Interviewer: What is the target, and where is the binder meant to sit?

Designer: It is a helix-turn-helix transcriptional regulator from Rhodobacterales, possibly one domain of it. The site is mostly helical, mixing charged and hydrophobic side chains. All structures here, and all effects on binding, are computed rather than measured.

Interviewer: The target sequence is MTYIPALQALADPTRRALLDRLRLGPASAGRLAQGFRVSRPAVSQHLRVLVCAGLLDVSACGARRIYRLRPEGLEALRGYLDALCHDARMGTPPDAPPSA

The starting nanobody, numbered sequentially along its chain, is QVQLQESGGGLVQAGGSLRLSCTTSGLTSDDYIVSWFRQAPGEEREFVGAIWVANGGTDYADSVKGRFTISRDNAKNTFYLQMNSLKTEDTAVYYCAALRLGGFSLGGGGIYWGQGTQVTVSS

In silico complex, binder last:
């Protein structure tokens, strides 16, 4: 599983806000749109990007689509970051600037 | 730093009402959601409802919709959960939480939780 789509999806602040809201529990696109200052179609398009990146699951509940965080979708990105942190601790790092 | 403290829990008979309070400090912007969760013994924490600080919009779990209402008093930095038509299934420890949207900051981007208040609904 590649982590690149997840990285690209996380770069957008609206998509991060949607992910943050979904940490509180699953929701339909309509419920997700209630607190955001973007249109319902824009929210739906962001949700499609998140689903395609593997970060969300979607299921049907009657006529509504319910979105939820997909734990597996972040595992590849987390593994990559963990490997970088591990290598930085175990090796002599290059002359990299300190993190901000 | 965001801090939250719940109060107002207690024992109530089924069909009764109770109002919980969540006193907050450190909400320095309006891009927070304040939400209520509950947890019965041996169960996972369950979403109850939320209020967006920026516009006062609310959302509720289907299990409580129509019975529970979230409101706020900005002068007191306090959020309320009004619980009506209580059922024995509503028995749980109730937590309030605050979450900042979309603008996660390093070192502080998590969900801030209160310590919880017990609600017991007897038949």
């Amino acid at each position: 599983m590649t982590y690149i789509p997840a990285l690209q999806a996380l770069a957008d602040p609206t998509r991060r806000a949607l992910l943050d809201r979904l940490r509180l529990g699953p929701a339909s696109a309509g419920r997700l749109a209630q607190g955001f200052r973007v249109s319902r179609p824009a929210v739906s398009q962001h949700l499609r990007v998140l689903v395609c990146a593997g970060l969300l699951d979607v299921s049907a509940c009657g006529a509504r689509r319910i979105y939820r965080l997909r734990p597996e979708g972040l595992e590849a990105l987390r593994g990559y970051l963990d490997a970088l942190c591990h290598d930085a601790r175990m090796g002599t790092p290059p002359d990299a600037p300190p993190s901000a | 730093q965001v801090q939250l403290q719940e109060s107002g829990g207690g024992l109530v008979q089924a069909g009764g009402s109770l109002r919980l309070s969540c006193t907050t400090s450190g909400l320095t912007s309006d891009d927070y959601i304040v939400s209520w969760f509950r947890q019965a013994p041996g169960e996972e924490r369950e979403f109850v409802g939320a209020i967006w600080v920026a516009n006062g919009g609310t959302d509720y779990a289907d299990s409580v919709k129509g019975r529970f209402t979230i409101s706020r008093d900005n002068a007191k930095n306090t959020f309320y959960l009004q619980m009506n038509s209580l059922k024995t299934e509503d028995t749980a420890v109730y937590y309030c939480a605050a979450l900042r949207l979309g603008g996660f900051s390093l070192g502080g981007g998590g969900i801030y939780w209160g310590q919880g208040t017990q609600v017991t609904v007897s038949s």

What happens with the binder mutations I33M, S35L, L106K and I111T? Ile33 rests against target Arg21 and Leu24, Ser35 grazes that leucine, Ile111 meets target Arg23, and Leu106 has no consistent partner.

Designer: Predicted binding is reduced. No reliable pose emerges, so the cause is unclear.

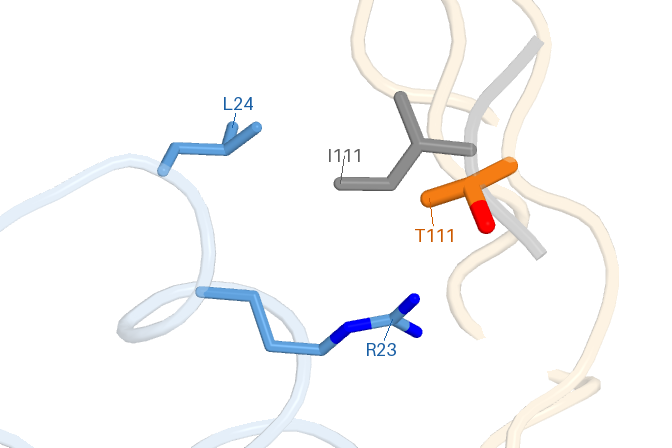
I111T overlaid on the earlier pose, with the old side chain gray, the new one orange, and target Arg23 and Leu24 blue. Dashes in these pictures mark polar contacts in a single prediction; the text follows the consensus of the predictions, so the two can differ.

Interviewer: And N55T? In CDR2, Asn55 only brushes target Gln34 and Gly35.

Designer: It is predicted to strengthen binding greatly and becomes the current lead. Thr55 hydrogen-bonds to the backbone of target Gly35 and lies against target Arg37, which gains a backbone hydrogen bond from binder Ala54. Binder Phe104 loses its contact with target Arg16. Threonine's short, branched side chain probably positions its hydroxyl well while offering a methyl for packing.

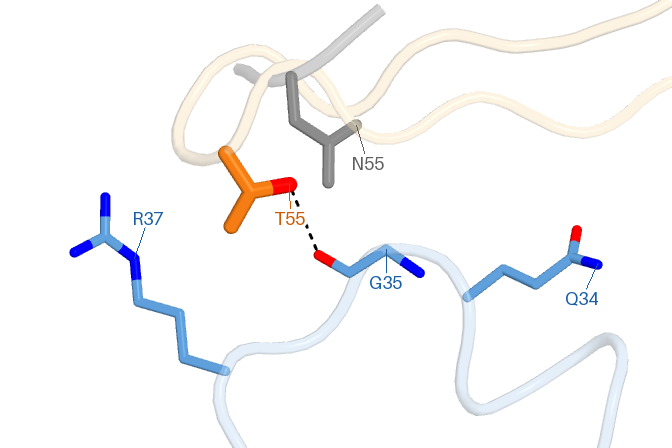
N55T beside target Gln34, Gly35 and Arg37.

Interviewer: What about T58I, D59Y, R100Q and L101V? Asp59 forms salt bridges with target Arg21 and Arg31. Thr58 skims target Gln34, Arg100 skims target Asp20, and Leu101 meets target Ala17.

Designer: This mutant is a far poorer predicted binder, with no dependable pose. Removing the negative charge between two arginines is a plausible cause, though it is not isolated.

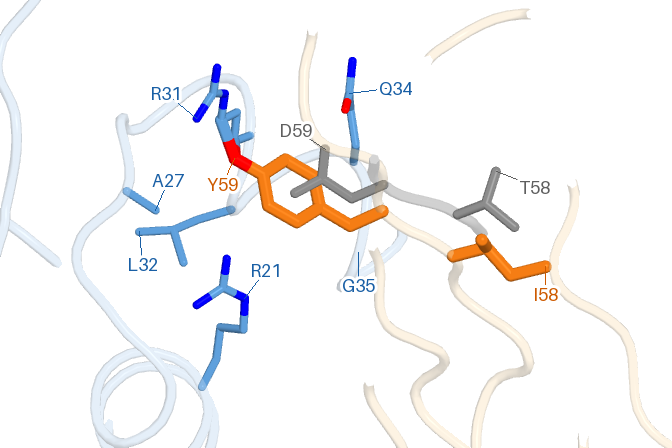
D59Y and T58I near target Arg21, Arg31 and Gln34.

Interviewer: Take I33W, W52E, L101Y and G109D. Ile33 and Trp52 share target Arg21, and Trp52 also covers target Gly35 and Phe36. Leu101 contacts target Ala17, while Gly109 grazes target Arg23.

Designer: Together they are predicted to be very damaging, and the binder's placement is uncertain. Enlarging one hydrophobic side chain while charging its neighbor may spoil their fit.

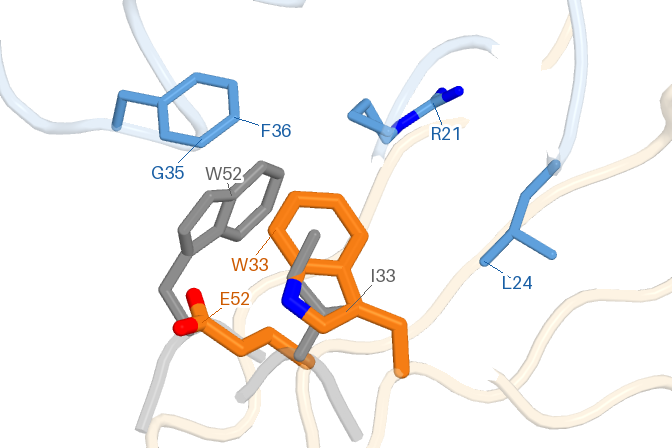
I33W and W52E with target Arg21, Leu24, Gly35 and Phe36.

Interviewer: And G109N alone, at that light contact with target Arg23?

Designer: Predicted binding is essentially unchanged, so the current lead stays. Asn109 makes a backbone hydrogen bond to that arginine and binder Ile111 settles against it, without evident benefit.

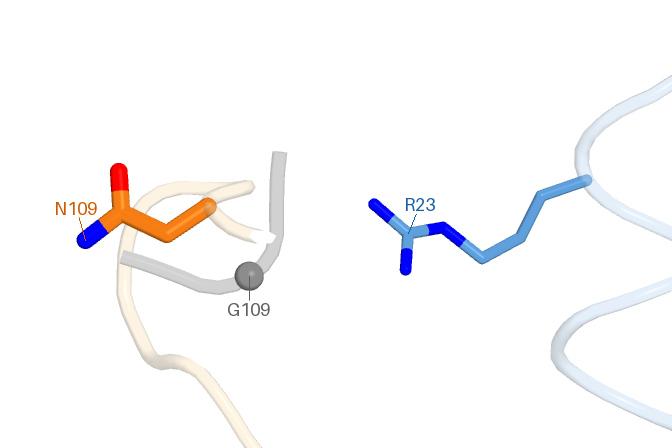
G109N beside target Arg23.

Interviewer: How do L99R, L101V, G103H and G109Y fare in CDR3? Leu99 nestles against target Asp20, Arg23 and Leu24, and Leu101 against target Ala17. The glycines lightly touch target Arg16, Asp20 and Arg23.

Designer: They are predicted to destabilize the complex severely, leaving no trustworthy pose. An arginine at binder position 99 could sacrifice hydrophobic packing and repel target Arg23, but the other mutations may contribute.

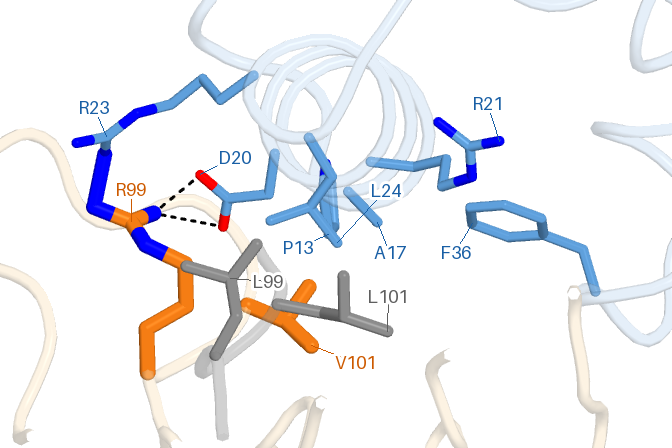
L99R and L101V near target Ala17, Asp20, Arg23 and Leu24.

Interviewer: What of T55Y, where threonine bonds to target Gly35 and leans on target Arg37?

Designer: Predicted binding is sharply reduced. Tyrosine still lies against the arginine, but the hydrogen bonds from binder positions 55 and 54 disappear. Its hydroxyl probably sits too far out to replace threonine's.

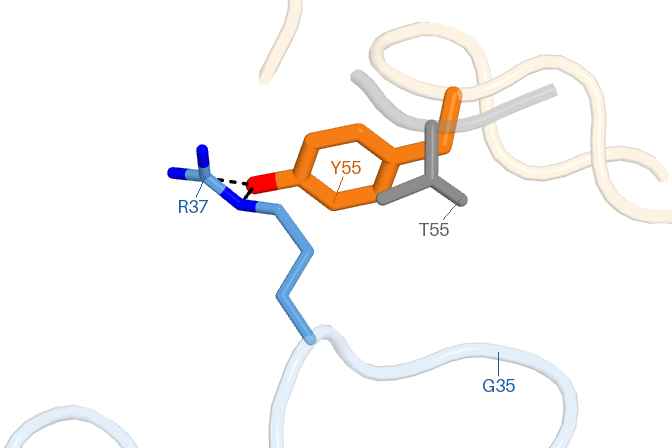
T55Y with target Gly35 and Arg37.

Interviewer: Consider I33R, S35H, T55L and G102A. Ile33 contacts target Arg21 and Leu24, Ser35 grazes the latter, Thr55 bonds to target Gly35, and Gly102 makes backbone hydrogen bonds to target Arg16 and Asp20.

Designer: The set is predicted to weaken binding greatly, with no clear pose. Losing the threonine hydroxyl and putting positive charge beside target Arg21 are both possible causes.

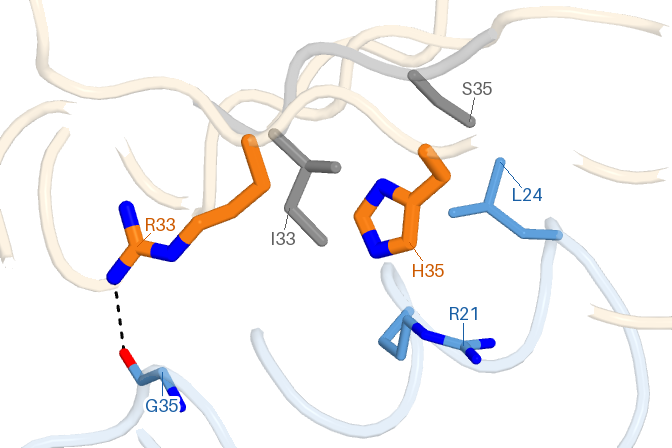
I33R and S35H near target Arg21, Leu24 and Gly35.

Interviewer: And V34I, W52L, G107P and I111L? Trp52 covers target Arg21, Gly35 and Phe36, and Ile111 brushes target Arg23 and Leu24. The other two lack lasting contacts.

Designer: This is a better predicted binder, and all four mutations enter the current lead. Leu52 keeps target Phe36, Leu111 remains peripheral, and Ile34 and Pro107 still have no partner. Binder Phe47 now reaches target Arg21, and binder Asp62 forms a salt bridge with target Arg64. Thr55 takes over Ala54's backbone bond to target Arg37, while Gly102 loses its bond to target Arg16. The smaller leucine may let the framework settle closer, though no single mutation can be credited.

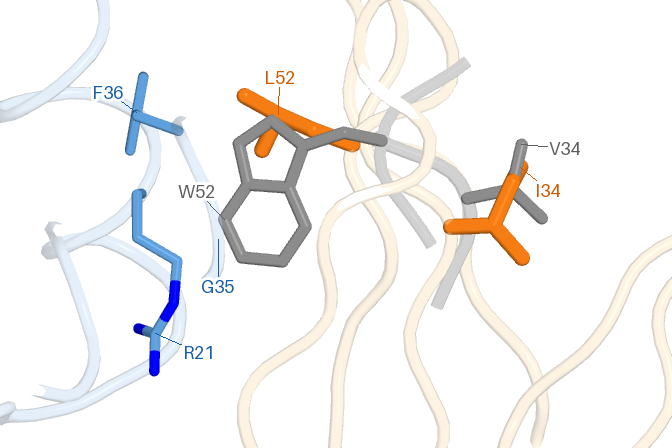
W52L and V34I with target Arg21, Gly35 and Phe36.

Interviewer: What follows from I33N, T55Q, T58N and G109I? Ile33 sits against target Arg21 and Leu24, Thr55 bonds to target Gly35 and Arg37, Thr58 skims target Gln34 and Gly35, and Gly109's backbone bonds to target Arg23.

Designer: They are predicted to be highly damaging, and no pose is convincing. Hydrophobic packing at binder position 33 and the close fit at 55 may both suffer.

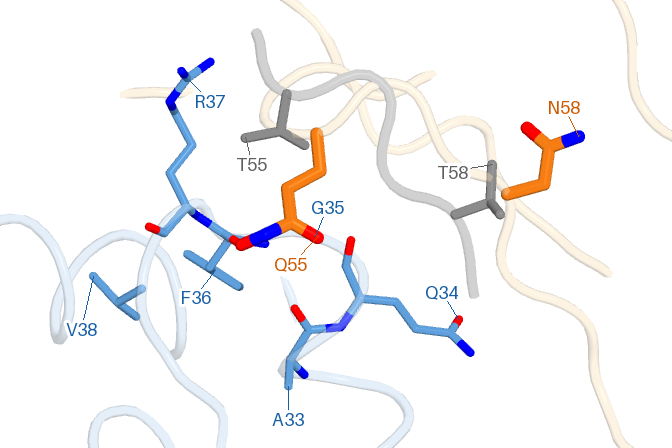
T55Q and T58N near target Gln34, Gly35 and Arg37.

Interviewer: How about S35G, G56A, G57K and L111D? Gly56 makes a backbone hydrogen bond to target Arg37. Gly57 lightly touches that region, while Ser35 and Leu111 graze target Leu24.

Designer: Predicted binding is much reduced, with the pose unresolved. Lys57 might crowd the interface or repel target Arg37.

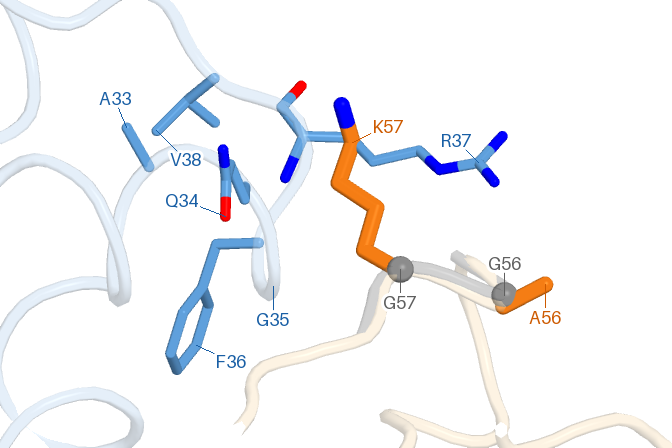
G57K and G56A overlaid on the earlier pose, near target Gln34, Gly35 and Arg37.

Interviewer: And G57W by itself? That glycine just brushes target Gln34, Gly35 and Arg37.

Designer: It is predicted to destabilize the complex greatly, and the binder cannot be placed reliably. There may be no room for the ring, or the loop may need backbone angles that favor glycine. A residue with little contact can still matter.

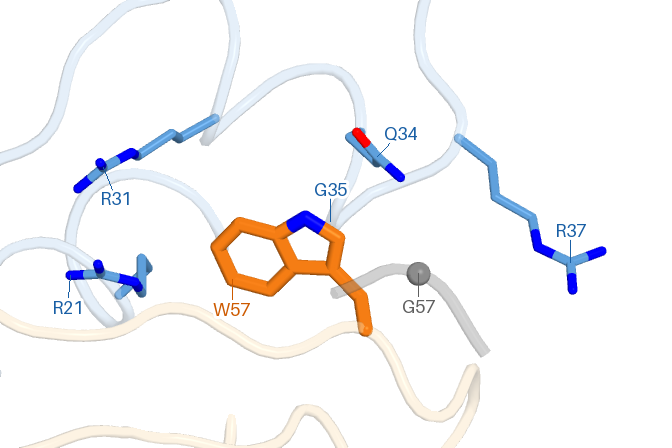
G57W with target Gln34, Gly35 and Arg37.

Interviewer: What about G56W, L101N, G108Q and G109W? Gly56 and Gly109 make backbone bonds to target Arg37 and Arg23, respectively. Leu101 rests on target Asp20, and Gly108 skims target Arg23.

Designer: The mutant is a poorer predicted binder. Both tryptophans keep the backbone bonds and binder Leu52 gains target Gly35, but Asn101 hardly reaches target Asp20 and Gln108 has no lasting contact. Reduced packing at binder position 101 may contribute.

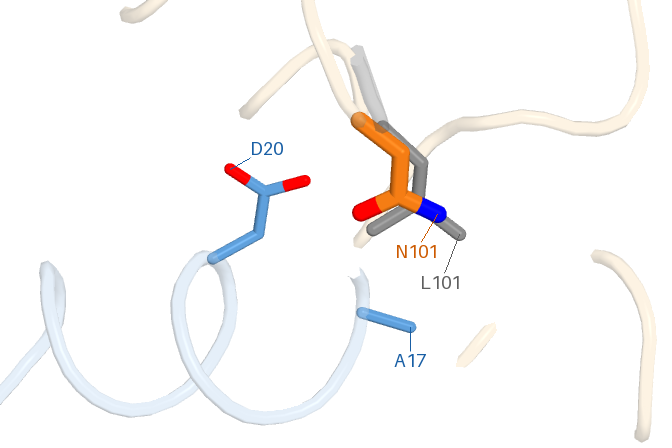
L101N beside target Ala17 and Asp20.

Interviewer: Take I33L, G56D, F104D and G108K. Ile33 contacts target Arg21 and Leu24, Gly56 bonds to target Arg37, and the other two graze target Arg23.

Designer: They are predicted to weaken binding severely. Without a credible pose, contacts cannot explain why.

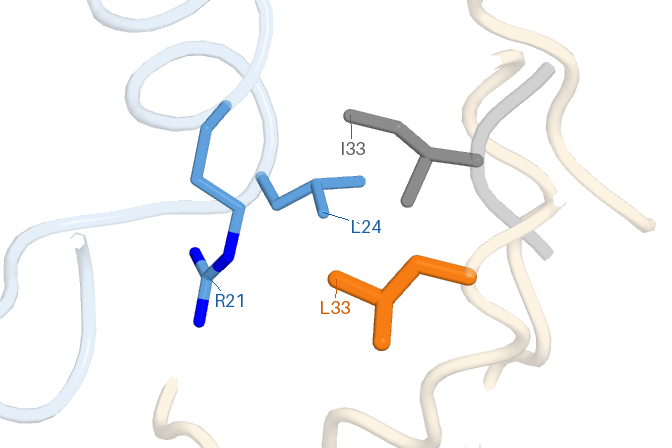
I33L with target Arg21 and Leu24.

Interviewer: And D30N, at a CDR1 position with no regular target contact?

Designer: It is predicted to be tolerated, with no real gain, and is not kept. Asn30 has no partner either, which probably explains the indifference.

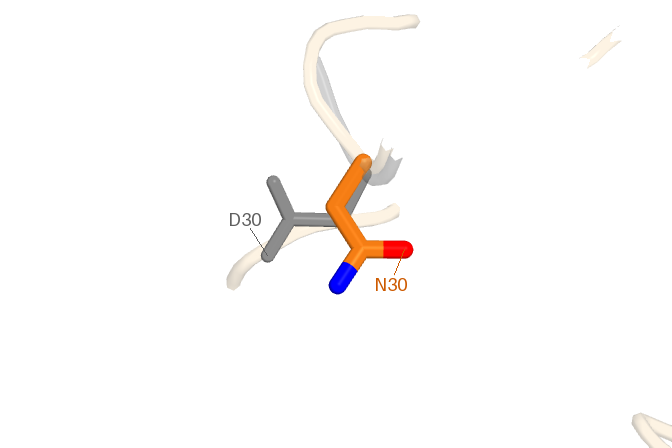
D30N, with no target residue close enough to draw.

Interviewer: What does G108N do, where glycine skims target Arg23?

Designer: Predicted binding is about the same, and the current lead stands. Asn108 touches the arginine just as lightly, so its side chain seems to add little.

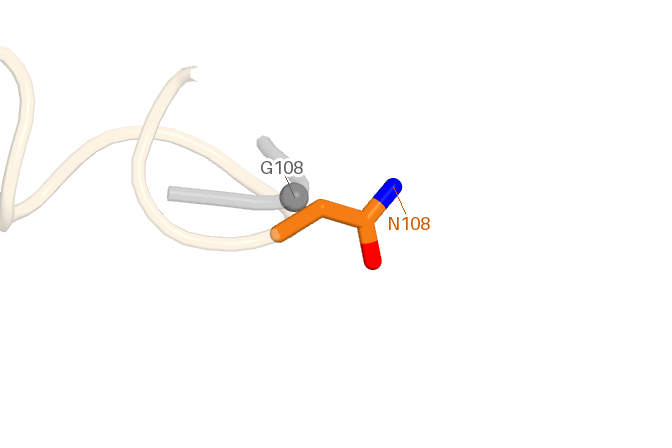
G108N, with no target residue near enough to show.

Interviewer: How do V53L, L101M, F104V and L106G fare? Leu101 rests on target Asp20, Phe104 brushes target Arg23, and the others have no consistent partners.

Designer: The combination is predicted to be advantageous and becomes the current lead. Met101 spans target Ala17, Asp20 and Phe36, while the other three make no lasting contact. Binder Leu52 gains target Gly35, and binder Gly108 adds a backbone hydrogen bond to target Arg23. Methionine's longer, flexible chain may fill this surface better, although its effect is not isolated.

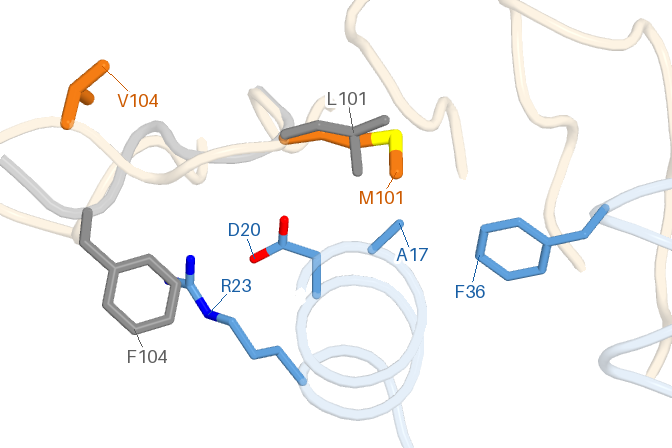
L101M and F104V with target Ala17, Asp20, Arg23 and Phe36.

Interviewer: And S35F, L52N, T55D and G57H? Ser35 grazes target Leu24, Leu52 covers target Gly35 and Phe36, Thr55 bonds to target Gly35 and Arg37, and Gly57 skims the same stretch.

Designer: Predicted binding is greatly reduced. The pose shifts: binder Phe35 meets target Arg21 and Leu24, which binder Ile33 loses. Asn52 and His57 hydrogen-bond to target Gly35 and Gln34, respectively, but Asp55 disengages. The new contacts apparently cannot repay those lost.

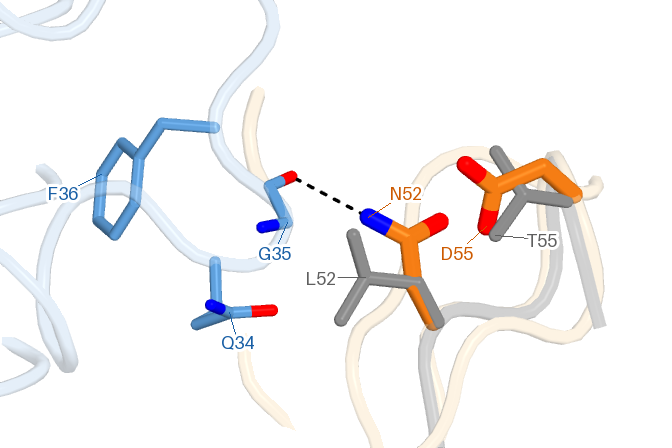
L52N and T55D near target Gln34, Gly35 and Phe36, with the old binder overlaid on the new pose.

Interviewer: Which design comes out best overall?

Designer: The one carrying V34I, W52L, V53L, N55T, L101M, F104V, L106G, G107P and I111L. It is a far better predicted binder than the start, with a confidently modelled interface.

Its sequence is QVQLQESGGGLVQAGGSLRLSCTTSGLTSDDYIISWFRQAPGEEREFVGAILLATGGTDYADSVKGRFTISRDNAKNTFYLQMNSLKTEDTAVYYCAALRMGGVSGPGGGLYWGQGTQVTVSS

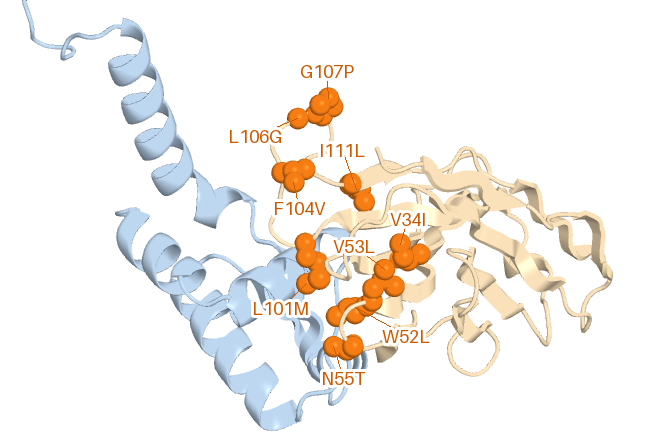
The whole final complex, with the target pale blue, the binder pale orange, and side chains that differ from the start as orange spheres.

Interviewer: So what does this target want from a binder?

Designer: The predictions favor a compact CDR2 against target Gly35, Phe36 and Arg37, with threonine at binder position 55 and glycine at 57. Single mutations support both choices.

Less directly, they favor hydrophobic binder residues Ile33, Phe37, Phe47 and Leu99 around target Leu24, with Leu52 and Met101 against target Phe36. Acidic binder residues meet the arginines: Asp59 pairs with target Arg21 and Arg31, and Asp62 with target Arg64. The CDR3 backbone supplies hydrogen bonds to target Asp20 and Arg23.

They disfavor large aromatics at binder positions 55 and 57. Every mutant replacing Ile33, Asp59 or Leu99 is also a poorer predicted binder, though each carries other mutations that may share the blame.